# Redesigning an antibody Fv against a Microviridae nonstructural protein

Target, a Microviridae nonstructural protein: MNHVMITILDRAAGAYSRPSFYAATGQAIRQFQDEINRADKDNVLFAHPDDFDLYELGSFDDNTGAFKLLDKPRQIAIGKQLKTGAQQ

Starting Fv, numbered sequentially along each chain: VH: EVQLLESGGGLVQPGGSLRLSCAASGFTFSDYGMSWVRQAPGKGLEWVSAISDKGDYTYYADSVKGRFTISRDNSKNTLYLQMNSLRAEDTAVYYCVKDGYFKDLFPLPGMDSWGRGTTVTVSS VL: QSVLTQPPSVSEAPGQRVTIACSGSSSNIGILAVSWYQQLPGKAPTLLIYYNIRRASGVSDRFSGSKSGTSASLAISGLQSEDEADYYCAAFDLITFADVFGGGTKVTVL

All structures and effects on binding described here were computed, not measured.

## Round 1: light-chain Tyr50Arg/Phe97His

The binder bearing light-chain Tyr50Arg/Phe97His was predicted to underperform the starting design, our initial reference. Framework Tyr50 had only grazed target Val44, while Phe97 in CDR-L3 lay against target Met5, Phe21 and Phe67. Both replacements were more polar, but the variant could not be placed reliably, and their effects could not be separated.

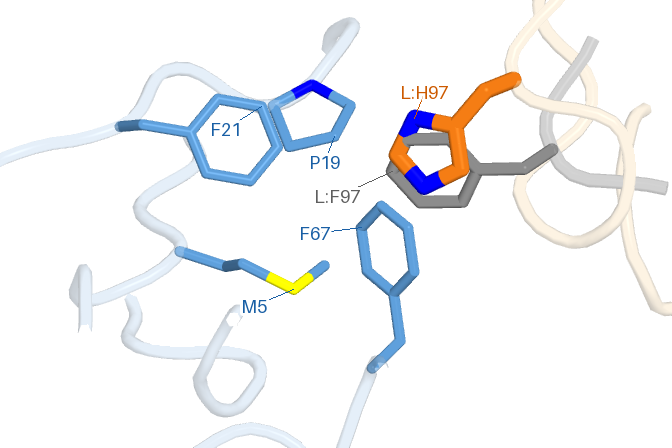
Light-chain Phe97His near target Met5, Phe21 and Phe67, with the old side chain gray, the new one orange and target residues blue. Dashes in these pictures mark polar contacts in a single prediction; the text counts only contacts that most of the models share.

## Round 2: heavy-chain Tyr57Phe and light-chain Phe97Lys

Modeling suggested that, upon heavy-chain Tyr57Phe and light-chain Phe97Lys, the binder gained affinity. In CDR-H2, Phe57 gave up the hydrogen bond to target His3 but still packed against His3, Phe21 and Phe60. Lys97 kept only the contact with target Phe67, which light-chain Leu94 now also reached. Largely nonpolar surroundings may have made the hydroxyl dispensable, though neither change was isolated. The pair became the reference.

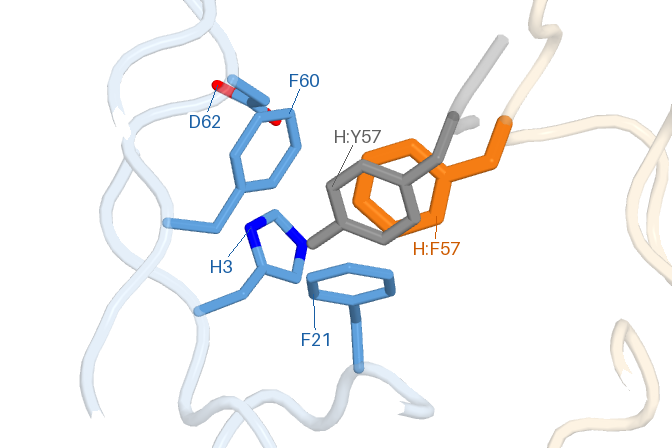
Heavy-chain Tyr57Phe with target His3, Phe21 and Phe60.

## Round 3: heavy-chain Phe102Tyr and light-chain Tyr51Trp

Together, heavy-chain Phe102Tyr and light-chain Tyr51Trp were predicted to hinder binding. Phe102 in CDR-H3 had no persistent partner, whereas Tyr51 in CDR-L2 rested on target Asp10 and Ser17. The larger indole may have fitted poorly there, but without a dependable model of the complex that remained a guess.

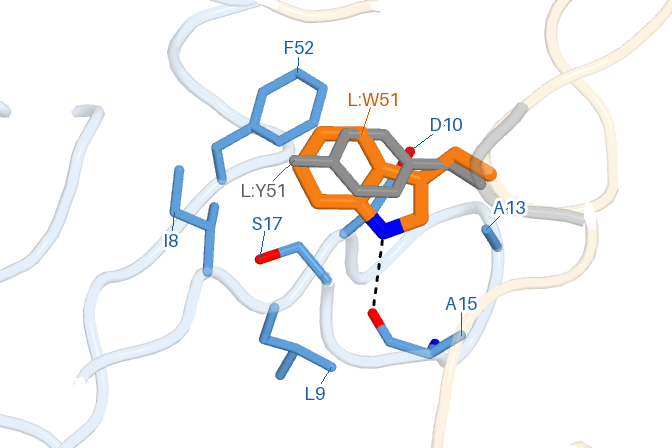
Light-chain Tyr51Trp with target Asp10, Ser17 and Phe52.

## Round 4: heavy-chain Phe106Tyr and light-chain Leu94Val

As a result of heavy-chain Phe106Tyr and light-chain Leu94Val, much predicted affinity was lost. Phe106 in CDR-H3 had brushed target Ile8 and Glu35, and Leu94 in CDR-L3 had leaned on target Phe67. No convincing binding mode emerged. Valine's shorter reach, the added hydroxyl or both could have been responsible.

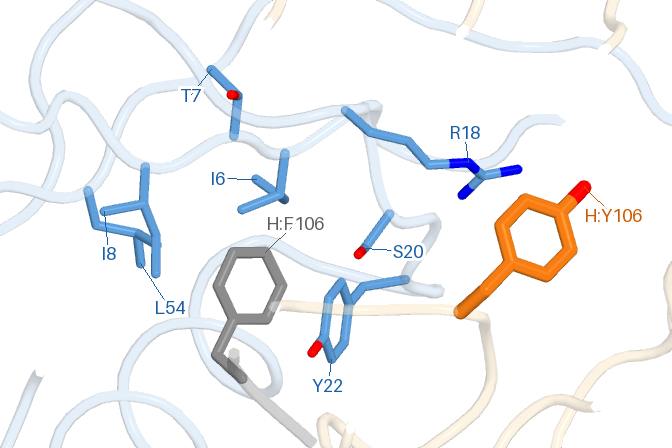
Heavy-chain Phe106Tyr near target Ile8, Arg18 and Tyr22, with the variant laid onto the earlier design's pose.

## Round 5: heavy-chain Phe57Tyr/Phe102Met

With heavy-chain Phe57Tyr/Phe102Met, the binder fell short of the reference in the prediction. The Fv shifted, and the restored tyrosine held none of Phe57's contacts. Met102 reached target Arg18, and light-chain Tyr51 met target Ala15. Heavy-chain Asp31 formed a salt bridge with target Arg38 but also approached the like-charged Asp40. Apparently these new contacts did not repay the disruption.

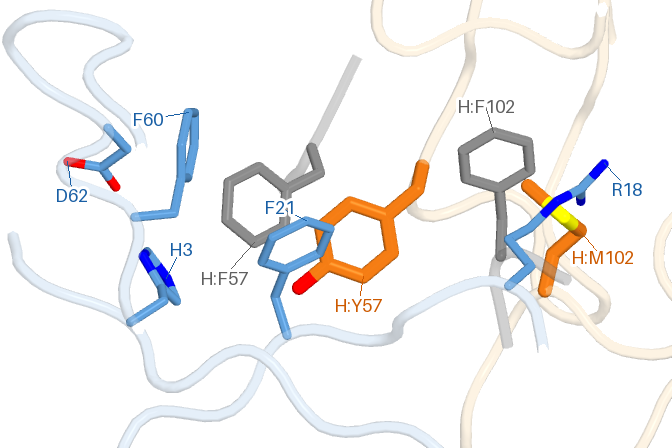
Heavy-chain Phe57Tyr/Phe102Met with target His3, Arg18, Phe21 and Phe60.

## Round 6: heavy-chain Phe57Val

Modeling suggested that heavy-chain Phe57Val cost affinity. Valine lost target Phe21 and only skimmed His3 and Phe60, although light-chain Lys97 gained a hydrogen bond to the backbone of target Gly65. This single change implied that hydrophobicity was not enough: the site seemed to need a ring's reach and flat face.

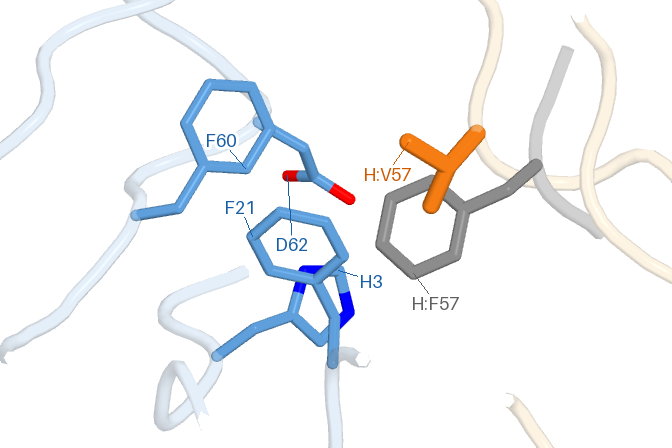
Heavy-chain Phe57Val with target His3, Phe21 and Phe60.

## Round 7: heavy-chain Leu105Tyr

For this binder, heavy-chain Leu105Tyr was expected to hinder binding. Leucine in CDR-H3 had packed against target Gln31; tyrosine made only glancing contact with Gln31 and Glu35. Heavy-chain Phe57 also let go of target Phe21, suggesting that the bulkier side chain disturbed the fit beyond its own loop.

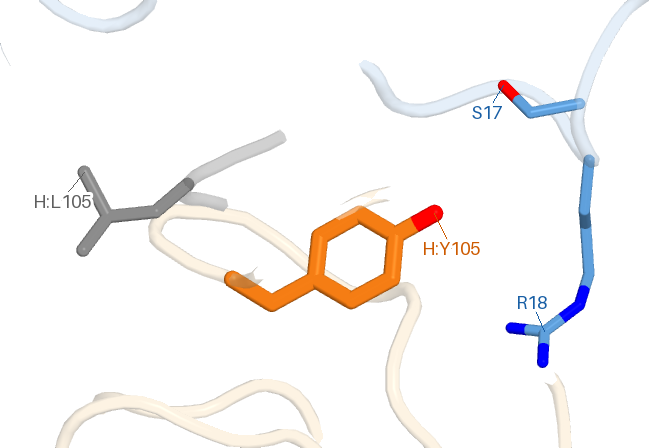
Heavy-chain Leu105Tyr near target Ser17 and Arg18, with the old binder laid onto the new pose.

## Round 8: light-chain Arg54Glu

Light-chain Arg54Glu brought a large loss of predicted affinity. The CDR-L2 arginine had formed salt bridges with target Asp10 and Asp51, and the variant had no reliable pose. The likely reason was that charge reversal both removed those bridges and presented a carboxylate to two others.

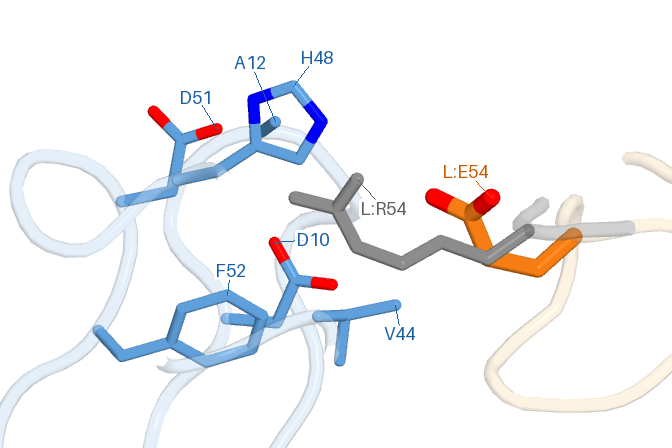
Light-chain Arg54Glu with target Asp10, Asp51 and Phe52.

## Round 9: light-chain Ile31Phe

The binder bearing light-chain Ile31Phe was predicted to outperform the reference. Isoleucine in CDR-L1 had scarcely reached target Tyr16, whereas phenylalanine settled against Tyr16, Leu57 and Pro73. Light-chain Tyr51 also picked up target Ala15. The ring probably covered a nonpolar patch that isoleucine was too short to use, and this design became the reference.

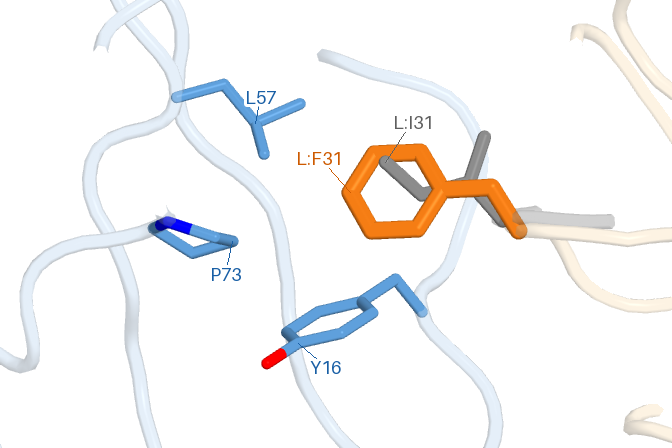
Light-chain Ile31Phe with target Tyr16, Leu57 and Pro73.

## Round 10: heavy-chain Pro107Asn

Upon heavy-chain Pro107Asn, the binder roughly retained its modeled affinity. Proline's contact with target Leu45 disappeared, asparagine found no lasting partner, and heavy-chain Leu105 came off target Gln31. Those CDR-H3 contacts seemed to contribute little, and the change was not kept.

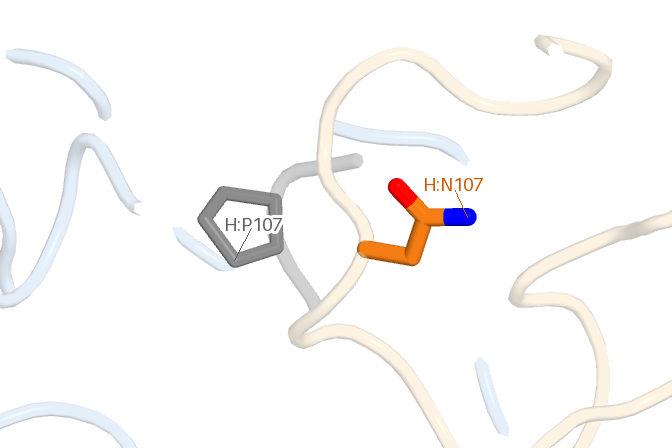
Heavy-chain Pro107Asn, with the old binder laid onto the new pose and no target residue close enough to draw.

## Round 11: light-chain Leu32Ala

Light-chain Leu32Ala was predicted to hinder binding severely. The CDR-L1 leucine had packed against target Tyr16, and with only a methyl group left, the complex could not be modeled with confidence. As in round 9, nonpolar bulk around Tyr16 appeared to matter, perhaps also by supporting the loop's backbone pairing with that strand.

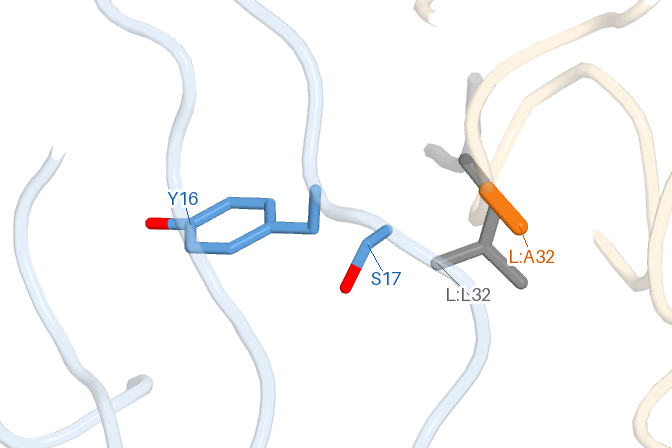
Light-chain Leu32Ala with target Tyr16 and Ser17.

## Round 12: heavy-chain Lys103Val

With heavy-chain Lys103Val, predicted affinity was neither clearly gained nor lost. Lysine in CDR-H3 had lightly touched target Tyr22 and Gln31, and valine lightly touched Ser20. Trading one marginal contact for another apparently made little difference, and the reference stood.

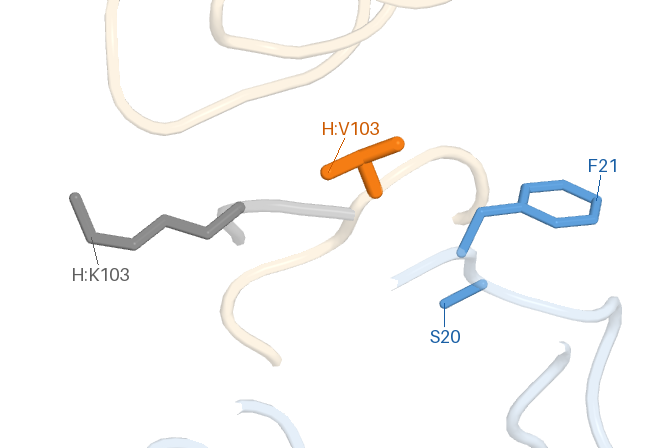
Heavy-chain Lys103Val with target Ser20 and Phe21, the old binder laid onto the new pose.

## Round 13: heavy-chain Asp104Leu

The binder carrying heavy-chain Asp104Leu surpassed the reference in the prediction. Aspartate in CDR-H3 had hovered by target Ser20, Phe21 and Tyr22 without a salt bridge, whereas leucine packed against Gln31 on a target helix. Replacing an unpaired charge with a nonpolar side chain plausibly made this surface cheaper to bury. The change was carried forward.

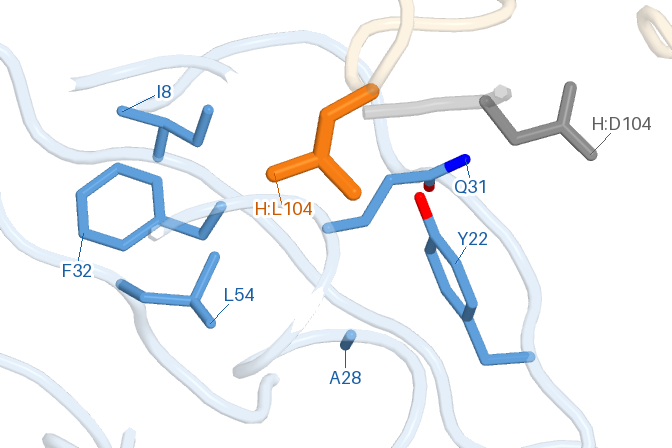
Heavy-chain Asp104Leu with target Tyr22, Gln31 and Phe32, the old binder laid onto the new pose.

## Round 14: heavy-chain Asp99Asn/Leu108Ile

Modeling suggested that heavy-chain Asp99Asn/Leu108Ile left affinity about where it was. In CDR-H3, Asn99 lost the salt bridge to target Arg18, and position 108 exchanged a faint contact with Arg18 for faint ones with Val44 and Leu45. Heavy-chain Tyr59 gained packing on target Phe21, and light-chain Phe31 a backbone hydrogen bond with target Tyr16. Either these compensated or the bridge was worth little. Neither change was kept.

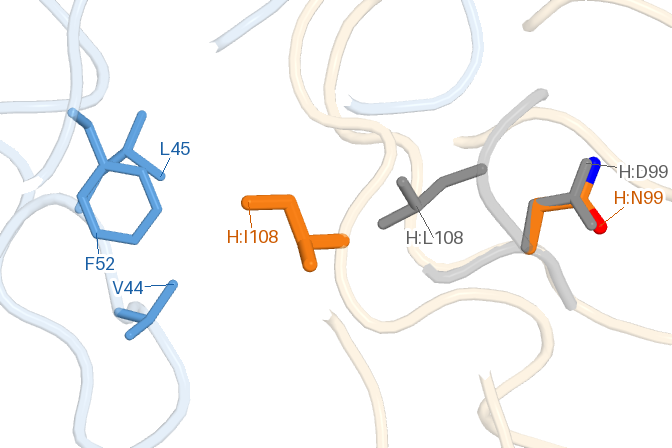
Heavy-chain Asp99Asn/Leu108Ile with target Val44, Leu45 and Phe52, the old binder laid onto the new pose.

## Round 15: heavy-chain Gly55Arg and light-chain Asn52Val

For this binder, heavy-chain Gly55Arg with light-chain Asn52Val was predicted to help binding. Position 55 in CDR-H2 made no consistent contact before or after. In CDR-L2, Val52 packed against target Ala13, where asparagine had only skirted Ala13 and Ala15.

Elsewhere in the light chain, Ile53 met target Ala12, framework Lys67 hydrogen-bonded to the backbone of target Gly14, and Phe31 paired with the backbone of target Tyr16, while Tyr51 lost target Ala15. Valine plausibly suited this alanine-rich turn, but the credit belonged to the pair, which became the reference.

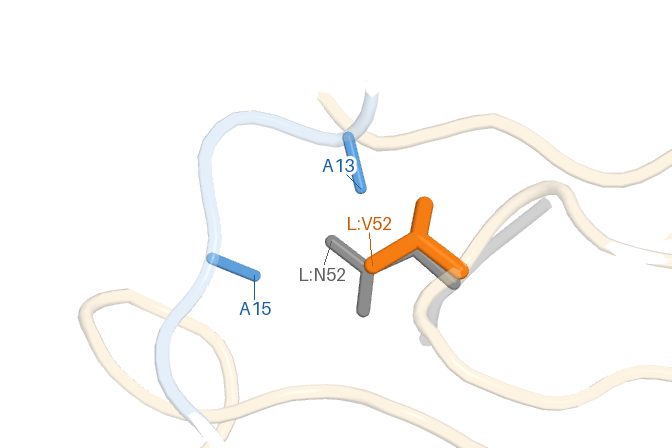
Light-chain Asn52Val with target Ala13 and Ala15.

## Round 16: light-chain Tyr51Asp/Lys97Leu

As a result of light-chain Tyr51Asp/Lys97Leu, predicted affinity fell sharply. Tyr51 had hydrogen-bonded to the backbone of target Ile8 and packed against Asp10, Ser17 and Phe52; aspartate kept only Asp10, a like charge. Leu97 still touched target Phe67 but could not replace lysine's bond to the Gly65 backbone.

Heavy-chain Leu105 also lost target Tyr22, while light-chain Lys67 and Phe92 lost target Gly14 and Phe67, respectively. Repulsion and lost hydrogen bonds could both have contributed, and the reference stayed.

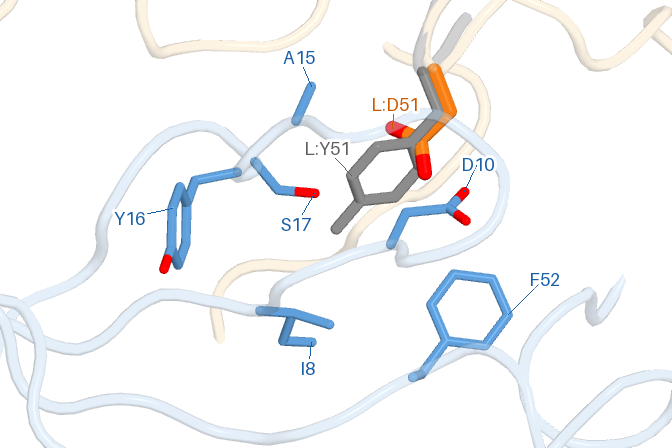
Light-chain Tyr51Asp with target Ile8, Asp10, Ser17 and Phe52.

## The final design

The best design came from round 15 and combined heavy-chain Gly55Arg/Tyr57Phe/Asp104Leu with light-chain Ile31Phe/Asn52Val/Phe97Lys. It was predicted to bind far better than the start, with a confidently modeled interface.

Final sequence: VH: EVQLLESGGGLVQPGGSLRLSCAASGFTFSDYGMSWVRQAPGKGLEWVSAISDKRDFTYYADSVKGRFTISRDNSKNTLYLQMNSLRAEDTAVYYCVKDGYFKLLFPLPGMDSWGRGTTVTVSS VL: QSVLTQPPSVSEAPGQRVTIACSGSSSNIGFLAVSWYQQLPGKAPTLLIYYVIRRASGVSDRFSGSKSGTSASLAISGLQSEDEADYYCAAFDLITKADVFGGGTKVTVL

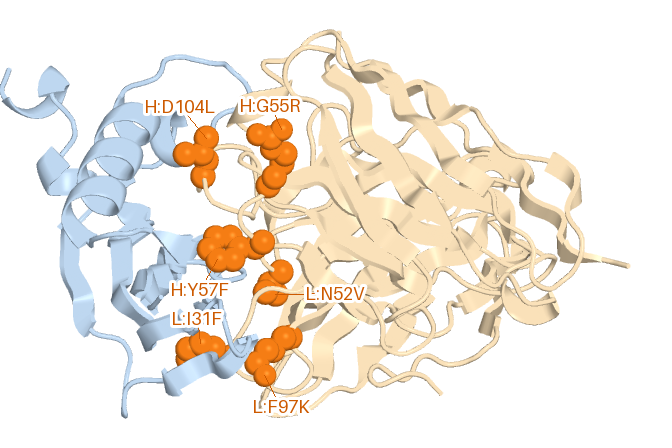
The final complex, with the target pale blue, the binder pale orange and side chains that differ from the start as orange spheres.

## What the predictions favored

The clearest preferences lay in the light chain. Around target Tyr16, the predictions favored an aromatic ring at position 31 and leucine's bulk at 32, alongside backbone hydrogen bonds from 31 and 33. Target Asp10 and Asp51 called for a positive charge, supplied by Arg54. Less certainly, because they were only changed in pairs, the light chain did best with tyrosine at 51, valine at 52 against target Ala13, and Leu94 and Lys97 against target Phe67.

In the heavy chain, the models preferred phenylalanine at 57 against target His3 and Phe21, and leucines at 104 and 105 against target Gln31 and Tyr22. Positions 103 and 107 tolerated the substitutions tried. Asp99 of each chain paired with target Arg18, although the heavy-chain bridge appeared replaceable.

The predictions argued against acidic side chains near target Asp10 and Asp51, against trimming light-chain 32 or heavy-chain 57, and against tyrosine at heavy-chain 105. Extra nonpolar contact paid off where the existing side chain had barely engaged the target.